# Editing a minibinder against a DUF3861 family protein

The target was a DUF3861 family protein from Desulfovibrionaceae, possibly a single domain of it. The site was mostly helical, with nonpolar side chains lying among lysines and arginines.

Target sequence: MTKHSYTVTVDEAGEAGRRLVFPMHSHDDIMLLAEKAGADDPNNLRLLLGVKLLGGILLEDRDDPLYTNFRHHFAAFMQAIKARRKQDQPQTAP

Starting binder, 91 residues: MLKEIVEKFKELLKSEKFKKKSKEEKEFLEEIYKKAKEEEEDLKKEPDDFFRSFSISYLAFVIEGGMEINGYKKEDFEEVQKIIKELRENA

Predicted structure:
């Protein structure tokens, strides 16, 4: 079912150069979505990756009480993101 | 995938199990159906990869989150549980 496997790498800037590395799996082509999110504002990439990482956890870890009653709020947030993206797109008629 | 999910909800709303649900439970199921239809229609009009990537997981969160908030038991919503399973397996 998962079509894509990714390695997420966070590289600390400067000479210290510490690195975090962890896997991420998604049904989505995240590289394509990043192109479509728009590179001119880094918050677009931050939002995309944050939602995908957290959403993946919420889908996989159904029993952790940390997330109790949060899925409802996350769904509302995802809907808000969708609504904003519709506003910002150059619109072609249906 | 979304078309099939929408059809499954459509059939659920016609079923005898649905007719036996309380007013509040019926309203919950009708709202989920409406949201699933809205997602399907959005993808038909504008097949945006961003919207597609969110629709499956979004619906899973709407349904499970809604059941949590309302205190519904999984055993009372067997057909909904089958739909949730399908959504999770394809998210």
């Amino acid at each position: 079912m998962t079509k894509h496997s990714y390695t997420v790498t966070v590289d600390e800037a400067g000479e210290a150069g510490r690195r975090l590395v962890f896997p991420m799996h998604s049904h989505d082509d995240i590289m394509l979505l990043a192109e479509k999110a728009g590179a001119d504002d880094p918050n677009n990439l931050r939002l995309l990756l944050g939602v995908k990482l957290l959403g993946g956890i919420l889908l996989e870890d159904r029993d952790d009480p940390l997330y109790t009653n949060f899925r409802h709020h996350f769904a509302a947030f995802m809907q808000a993101i969708k609504a904003r993206r519709k506003q910002d797109q150059p619109q072609t008629a249906p | 995938m979304l078309k099939e999910i929408v059809e499954k909800f459509k059939e659920l709303l016609k079923s005898e199990k649905f007719k036996k649900k309380s007013k509040e439970e019926k309203e919950f199921l009708e709202e989920i159906y409406k949201k699933a239809k809205e997602e399907e229609e959005d993808l038909k009009k504008e097949p945006d990869d961003f919207f597609r990537s969110f629709s499956i997981s979004y619906l899973a969160f709407v349904i499970e989150g809604g059941m949590e908030i309302n205190g519904y038991k999984k055993e009372d919503f067997e057909e909904v549980q089958k739909i949730i399973k399908e959504l999770r397996e394809n998210a």

All structures and binding effects described here were computed, and none was measured. Each candidate was made from the best design so far, called the parent.

## 1. F51L and F61D

The first candidate carried F51L and F61D, and the predicted effect was reduced binding. In the binder's fourth helix, F51 had lain against target K82, R85 and K86, while F61 occupied a largely nonpolar patch including target L58, L59, F74 and M78. The candidate could not be placed reliably. Burying a charge in that patch may have been costly, but the edits were not separated.

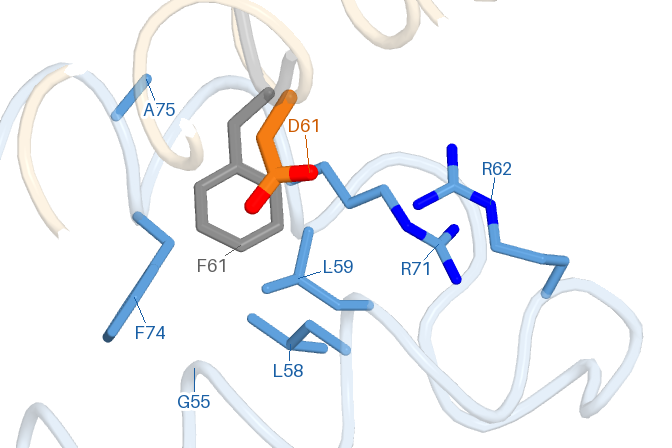
F61D laid onto the earlier pose near target L58, L59 and F74, with the old side chain gray, the new one orange and target residues blue. The close-ups each come from a single predicted structure, whose polar contacts are dashed; a bond that most other predictions lack is treated as absent in the text.

## 2. E39V and F50Y

With E39V and F50Y, the binder was predicted to bind more weakly than the parent. Binder E39, in the third helix, had formed a salt bridge with target K82, and binder F50, in the fourth, had nestled against target L33, I81 and R85. No dependable pose emerged. Either the missing charge or a hydroxyl added in greasy surroundings could have been responsible.

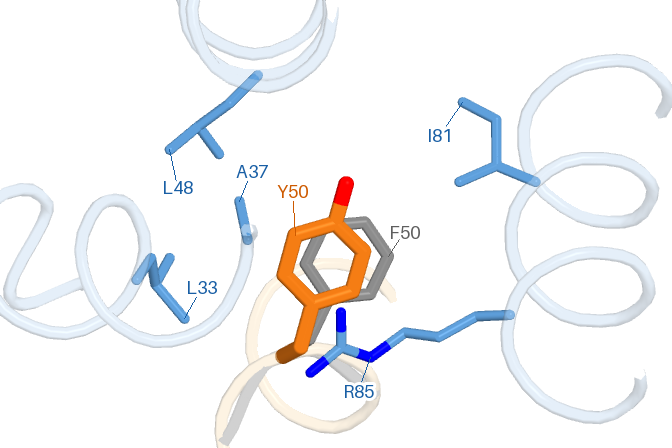
F50Y beside target L33, I81 and R85.

## 3. D49P and R88D

Introduced together, D49P and R88D were a predicted setback. Binder D49, early in the fourth helix, had paired with target K36, and R88, in the fifth, had rested against target R62 despite their like charges. An aspartate near R62 looked sensible electrostatically, but proline gave up the bridge to K36. The complex became uncertain, leaving the cause unresolved.

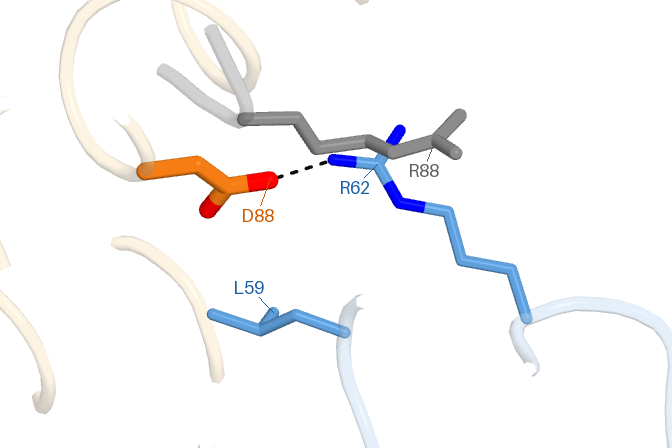
R88D beside target L59 and R62.

## 4. E46Y and F51Q

For E46Y with F51Q, the prediction was essentially unchanged binding. Binder loop residue E46 had only grazed target Q89, whereas tyrosine lay against target K86 and Q91. Glutamine at binder position 51 kept contact with target K82 but left R85 and K86. Gains and losses may have cancelled, and the parent was retained.

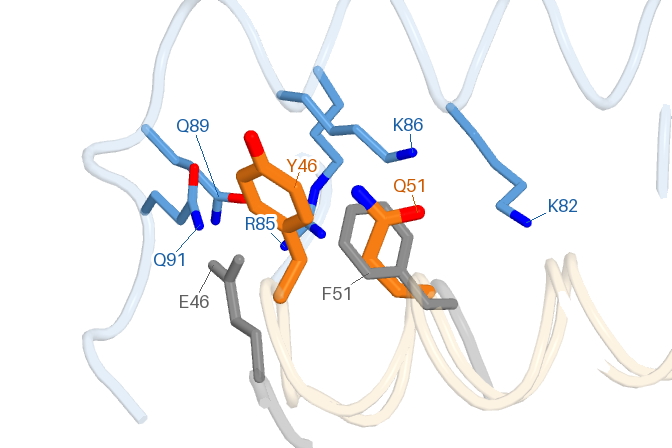
F51Q and E46Y near target K82, R85, K86 and Q91.

## 5. F61N

The F61N candidate was predicted to bind far more weakly than the parent. The binder's ring had reached across target G55, L58, L59, R71, F74, A75 and M78, and with the small, polar asparagine no trustworthy pose was found. This particular parent apparently depended on that nonpolar cover.

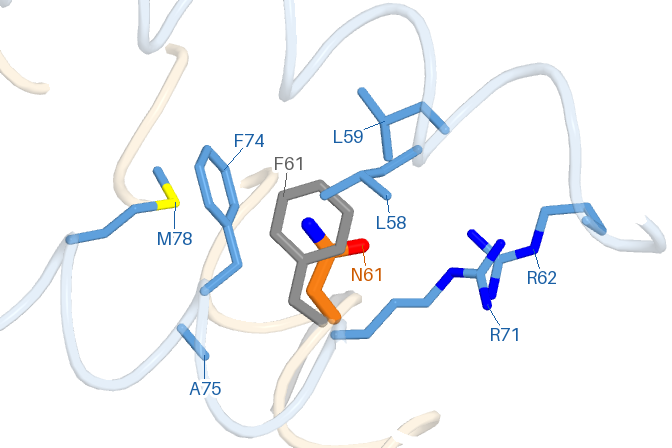
F61N laid onto the earlier pose among target L58, L59, F74 and M78.

## 6. R88V

R88V was a neutral change for predicted binding and was not kept. Binder R88 had leaned on target R62, while valine touched target L59 instead. Relief of charge repulsion and a new nonpolar contact perhaps only made up for the arginine's lost reach.

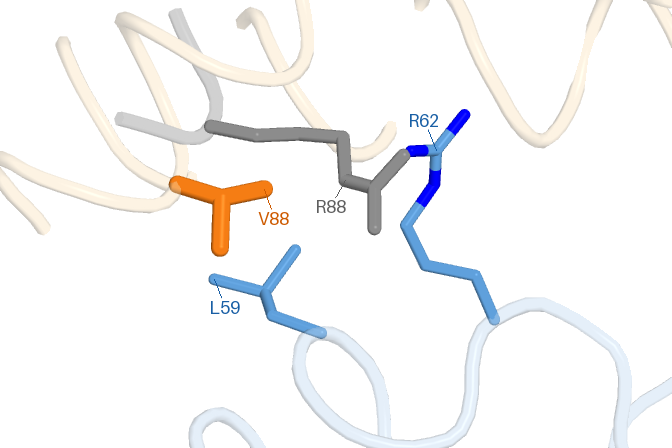
R88V near target L59 and R62.

## 7. F61Y

The prediction for F61Y was little change in binding. The binder's tyrosine preserved most of the phenylalanine's contacts, lost target R71 and hydrogen-bonded to the backbone of target G55. Keeping the ring and finding a partner for its hydroxyl probably made the edit tolerable. The parent stood.

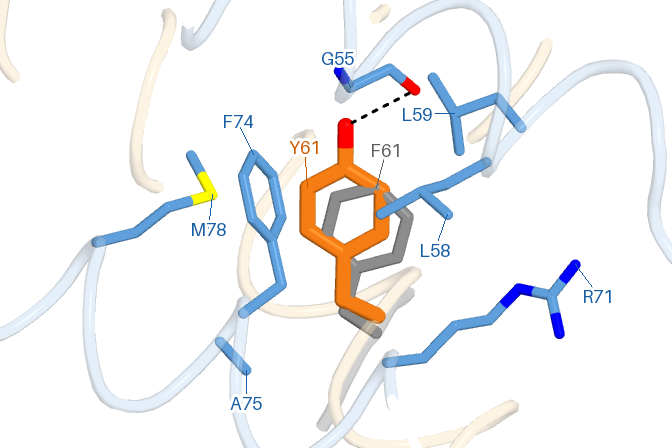
F61Y among target G55, L58, L59, F74 and M78.

## 8. I69Q

With I69Q, the binder was expected to bind about as strongly as the parent. In its fourth helix, I69 had touched target N69 and H72. Glutamine kept only H72, while binder E64 gained a salt bridge to target R71. The position seemed not to need a hydrophobic side chain, and the parent was unchanged.

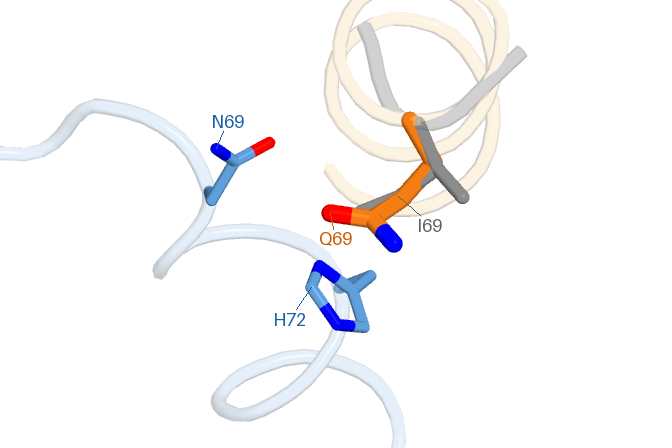
I69Q beside target N69 and H72.

## 9. E39Q

E39Q was a large setback for predicted binding. Glutamine has nearly the shape of glutamate but cannot form the salt bridge that binder E39 made with target K82. The candidate had no convincing placement, suggesting that the negative charge itself mattered.

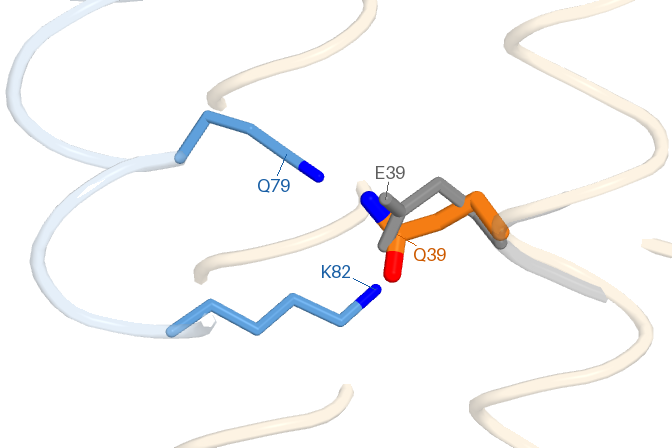
E39Q laid onto the earlier pose near target Q79 and K82.

## 10. K74R

For K74R, the prediction was enhanced binding. The binder's loop lysine had made no steady target contact. Arginine formed a salt bridge with target D63, lay against target R62 and hydrogen-bonded to its backbone. Its broad guanidinium group offers several hydrogen-bond donors, which plausibly outweighed the like charge of R62. Although binder D42 and D49 lost their bridges to target K82 and K36, this candidate became the parent.

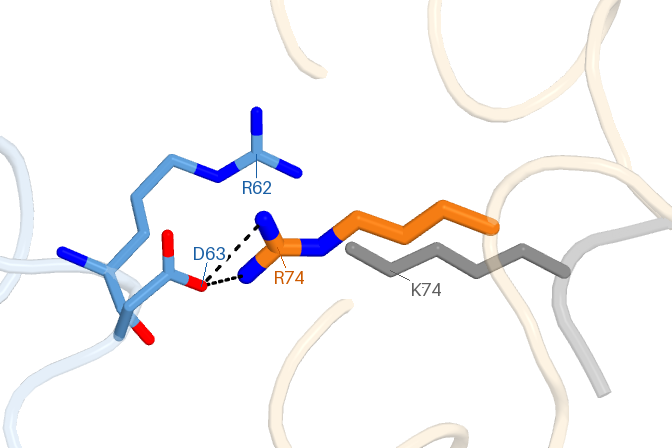
K74R beside target R62 and D63.

## 11. E39R

The E39R candidate was predicted to bind more weakly than its parent. Binder E39 had both hydrogen-bonded to target Q79 and paired with target K82. Arginine kept neither interaction and put a positive charge beside K82. Bridges from binder D42 to target K86 and binder D48 to target R85 also vanished, suggesting that the disturbance spread.

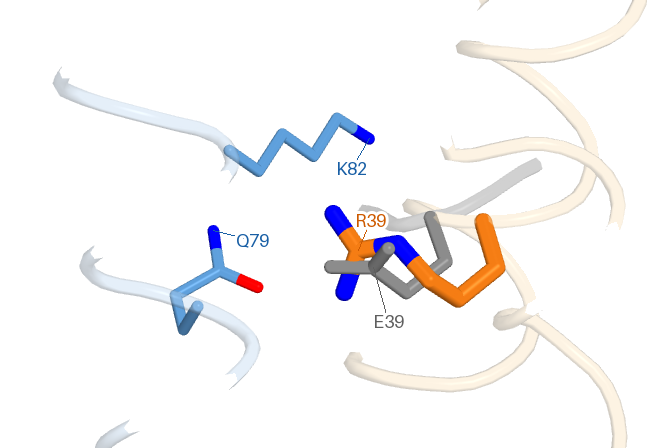
E39R near target Q79 and K82.

## 12. E68M

E68M was a setback for predicted binding. In the binder's fourth helix, E68 had formed a salt bridge with target R71 and a hydrogen bond to the backbone of target N69. Methionine merely brushed target R62 and T68, apparently a poor substitute for a carboxylate at this polar spot.

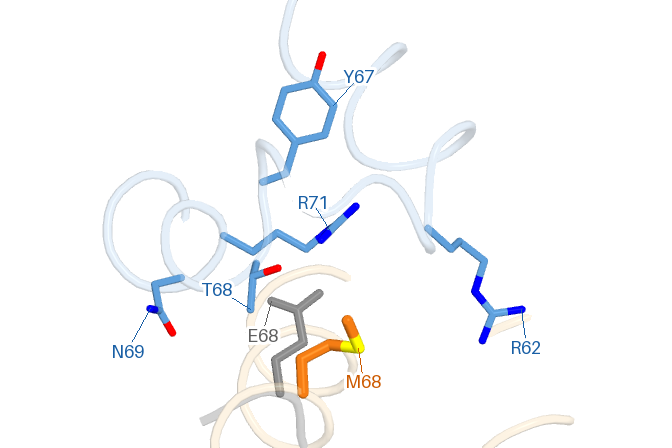
E68M near target R62, T68, N69 and R71.

## 13. E39S and D49E

The prediction for E39S with D49E was sharply reduced binding, and the pose was unresolved. Short, uncharged serine could not reproduce binder E39's hold on target Q79 and K82. Binder D49 had only skimmed target L32, L33 and K36, and its edit preserved the charge. Earlier candidates made E39S the likelier cause, though it was not isolated.

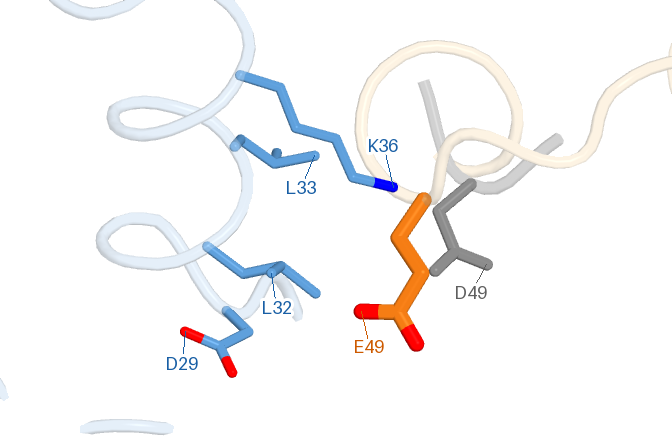
D49E near target L32, L33 and K36.

## 14. F51D and F54L

With F51D and F54L, the binder was predicted to bind more strongly than the parent. Binder F51 had lain along target K82, R85, K86 and Q89, and aspartate instead formed a salt bridge with R85. One helical turn away, leucine kept binder F54's contacts with target I81 and K82 but lost V51 and M78. Binder F50 shifted toward target K36, A37 and L48. Charge pairing or repacking could have supplied the gain, and both edits were carried forward.

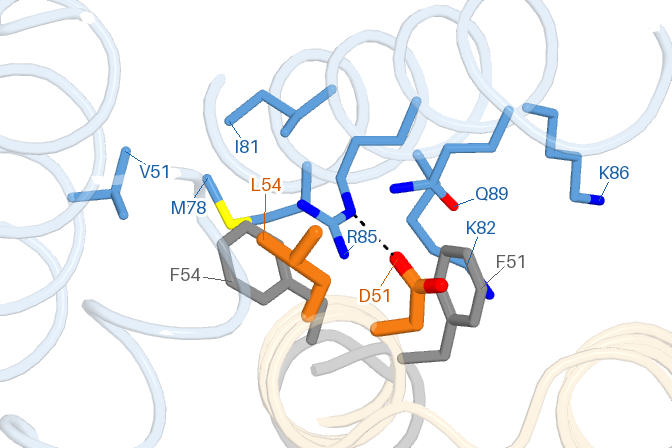
F54L and F51D near target I81, K82 and R85.

## 15. F61N and I69K

Introduced together, F61N and I69K improved predicted binding and gave the next parent. The binder's asparagine touched only target R71 and A75, abandoning G55, L58, L59 and F74. Its lysine lost the isoleucine's contact with target H72 and found no steady partner, while binder E68 settled against target R71.

These contacts did not explain the gain. F61N alone had been very damaging in candidate 5, so its effect evidently depended on context, whether I69K or the edits adopted in between.

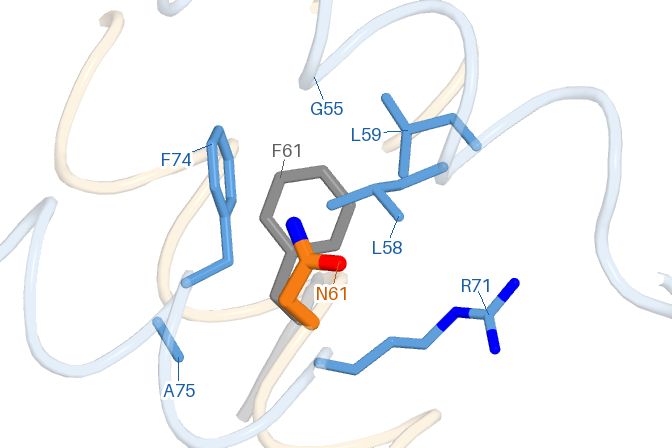
F61N near target L58, L59, R71, F74 and A75.

## 16. R88K

For R88K, the prediction was reduced binding. Lysine preserved binder R88's packing and backbone hydrogen bond with target L59 but no longer lay against target R62. Binder E64 and E68 also stopped packing against target R71. Since valine had been tolerated in the starting design, arginine's value probably depended on its surroundings.

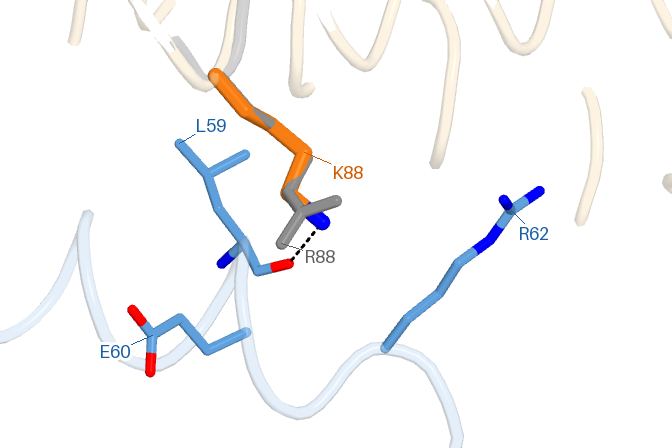
R88K near target L59, E60 and R62.

## 17. E46M and R74L

With E46M and R74L, the binder was expected to bind far more weakly than the parent. Binder E46 had by now formed a salt bridge with target K86, whereas methionine only grazed target Q89. Leucine lost binder R74's bonds to target D63 and the R62 backbone. Binder Q81 and A91 also lost hydrogen bonds to target R62 and H27. Stripping polar contacts from both loops probably added up, though each edit's share was unknown.

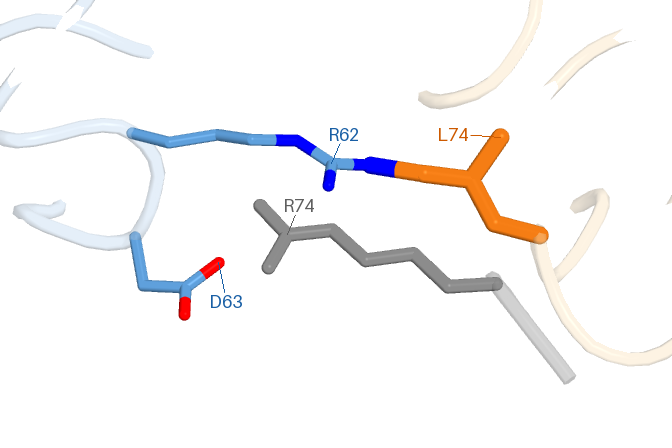
R74L beside target R62 and D63.

## 18. E46K

E46K was a predicted setback. The binder's lysine hydrogen-bonded to target Q89 but gave up the glutamate's salt bridge with target K86. The exchange appeared unfavorable in this parent, although the starting design, which lacked that bridge, had tolerated tyrosine there alongside F51Q.

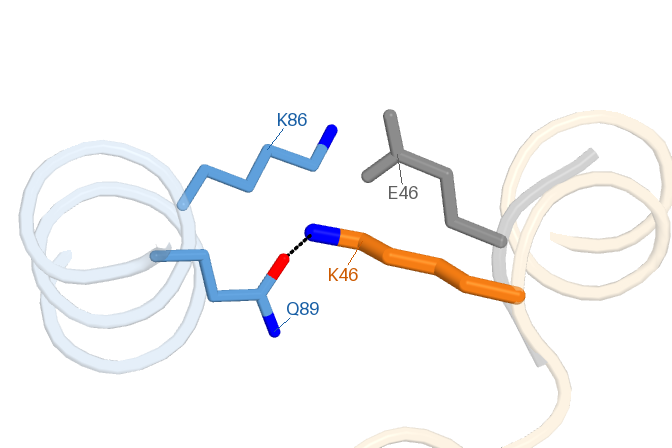
E46K near target K86 and Q89.

## 19. I32L and V62L

For I32L with V62L, the prediction was enhanced binding, and both were kept. Binder position 32, in the third helix, had no steady target contact before or after. Binder position 62, in the fourth, only brushed target A75 in either form. The contacts offered no explanation, although leucine favors helices more than isoleucine or valine does and may have steadied the fold.

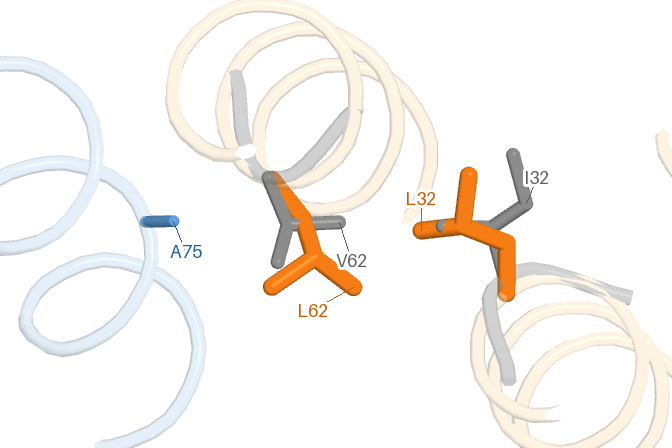
V62L and I32L, with target A75.

## What the target wanted

Candidate 19 was the best design, with a confidently modelled interface and far better predicted binding than the start. It carried I32L, F51D, F54L, F61N, V62L, I69K and K74R.

Final binder: MLKEIVEKFKELLKSEKFKKKSKEEKEFLEELYKKAKEEEEDLKKEPDDFDRSLSISYLANLIEGGMEKNGYKREDFEEVQKIIKELRENA

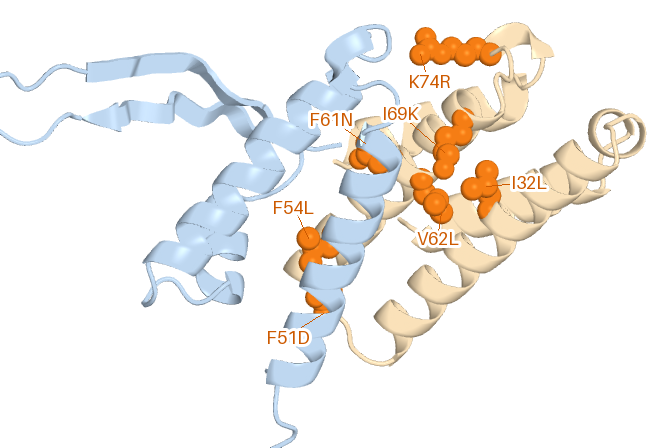
The final complex, with the target pale blue, the binder pale orange and side chains that differ from the start as orange spheres.

The predictions favored acidic binder residues facing the target's basic ones. Binder E39 at target K82 was the clearest case, since every candidate that replaced it fared worse. Single edits also supported binder E68 at target R71 and E46 at target K86. Binder D48 and D51 paired with target R85, and binder E64 with target R62, though these were not tested individually. Around target R62, D63 and L59, the predictions favored arginine over lysine at binder positions 74 and 88.

Nonpolar contact came from binder F50 against target A37 and L48, L54 against target I81, and Y58 against target A75. Binder position 61 was conditional: an aromatic ring suited the starting design, and asparagine was favored only alongside other edits.

The changes to avoid, according to the predictions, were neutralizing or reversing the acids in established salt bridges, putting nonpolar side chains in place of binder E68 or R74, and removing the ring at position 61 from the otherwise unedited starting design.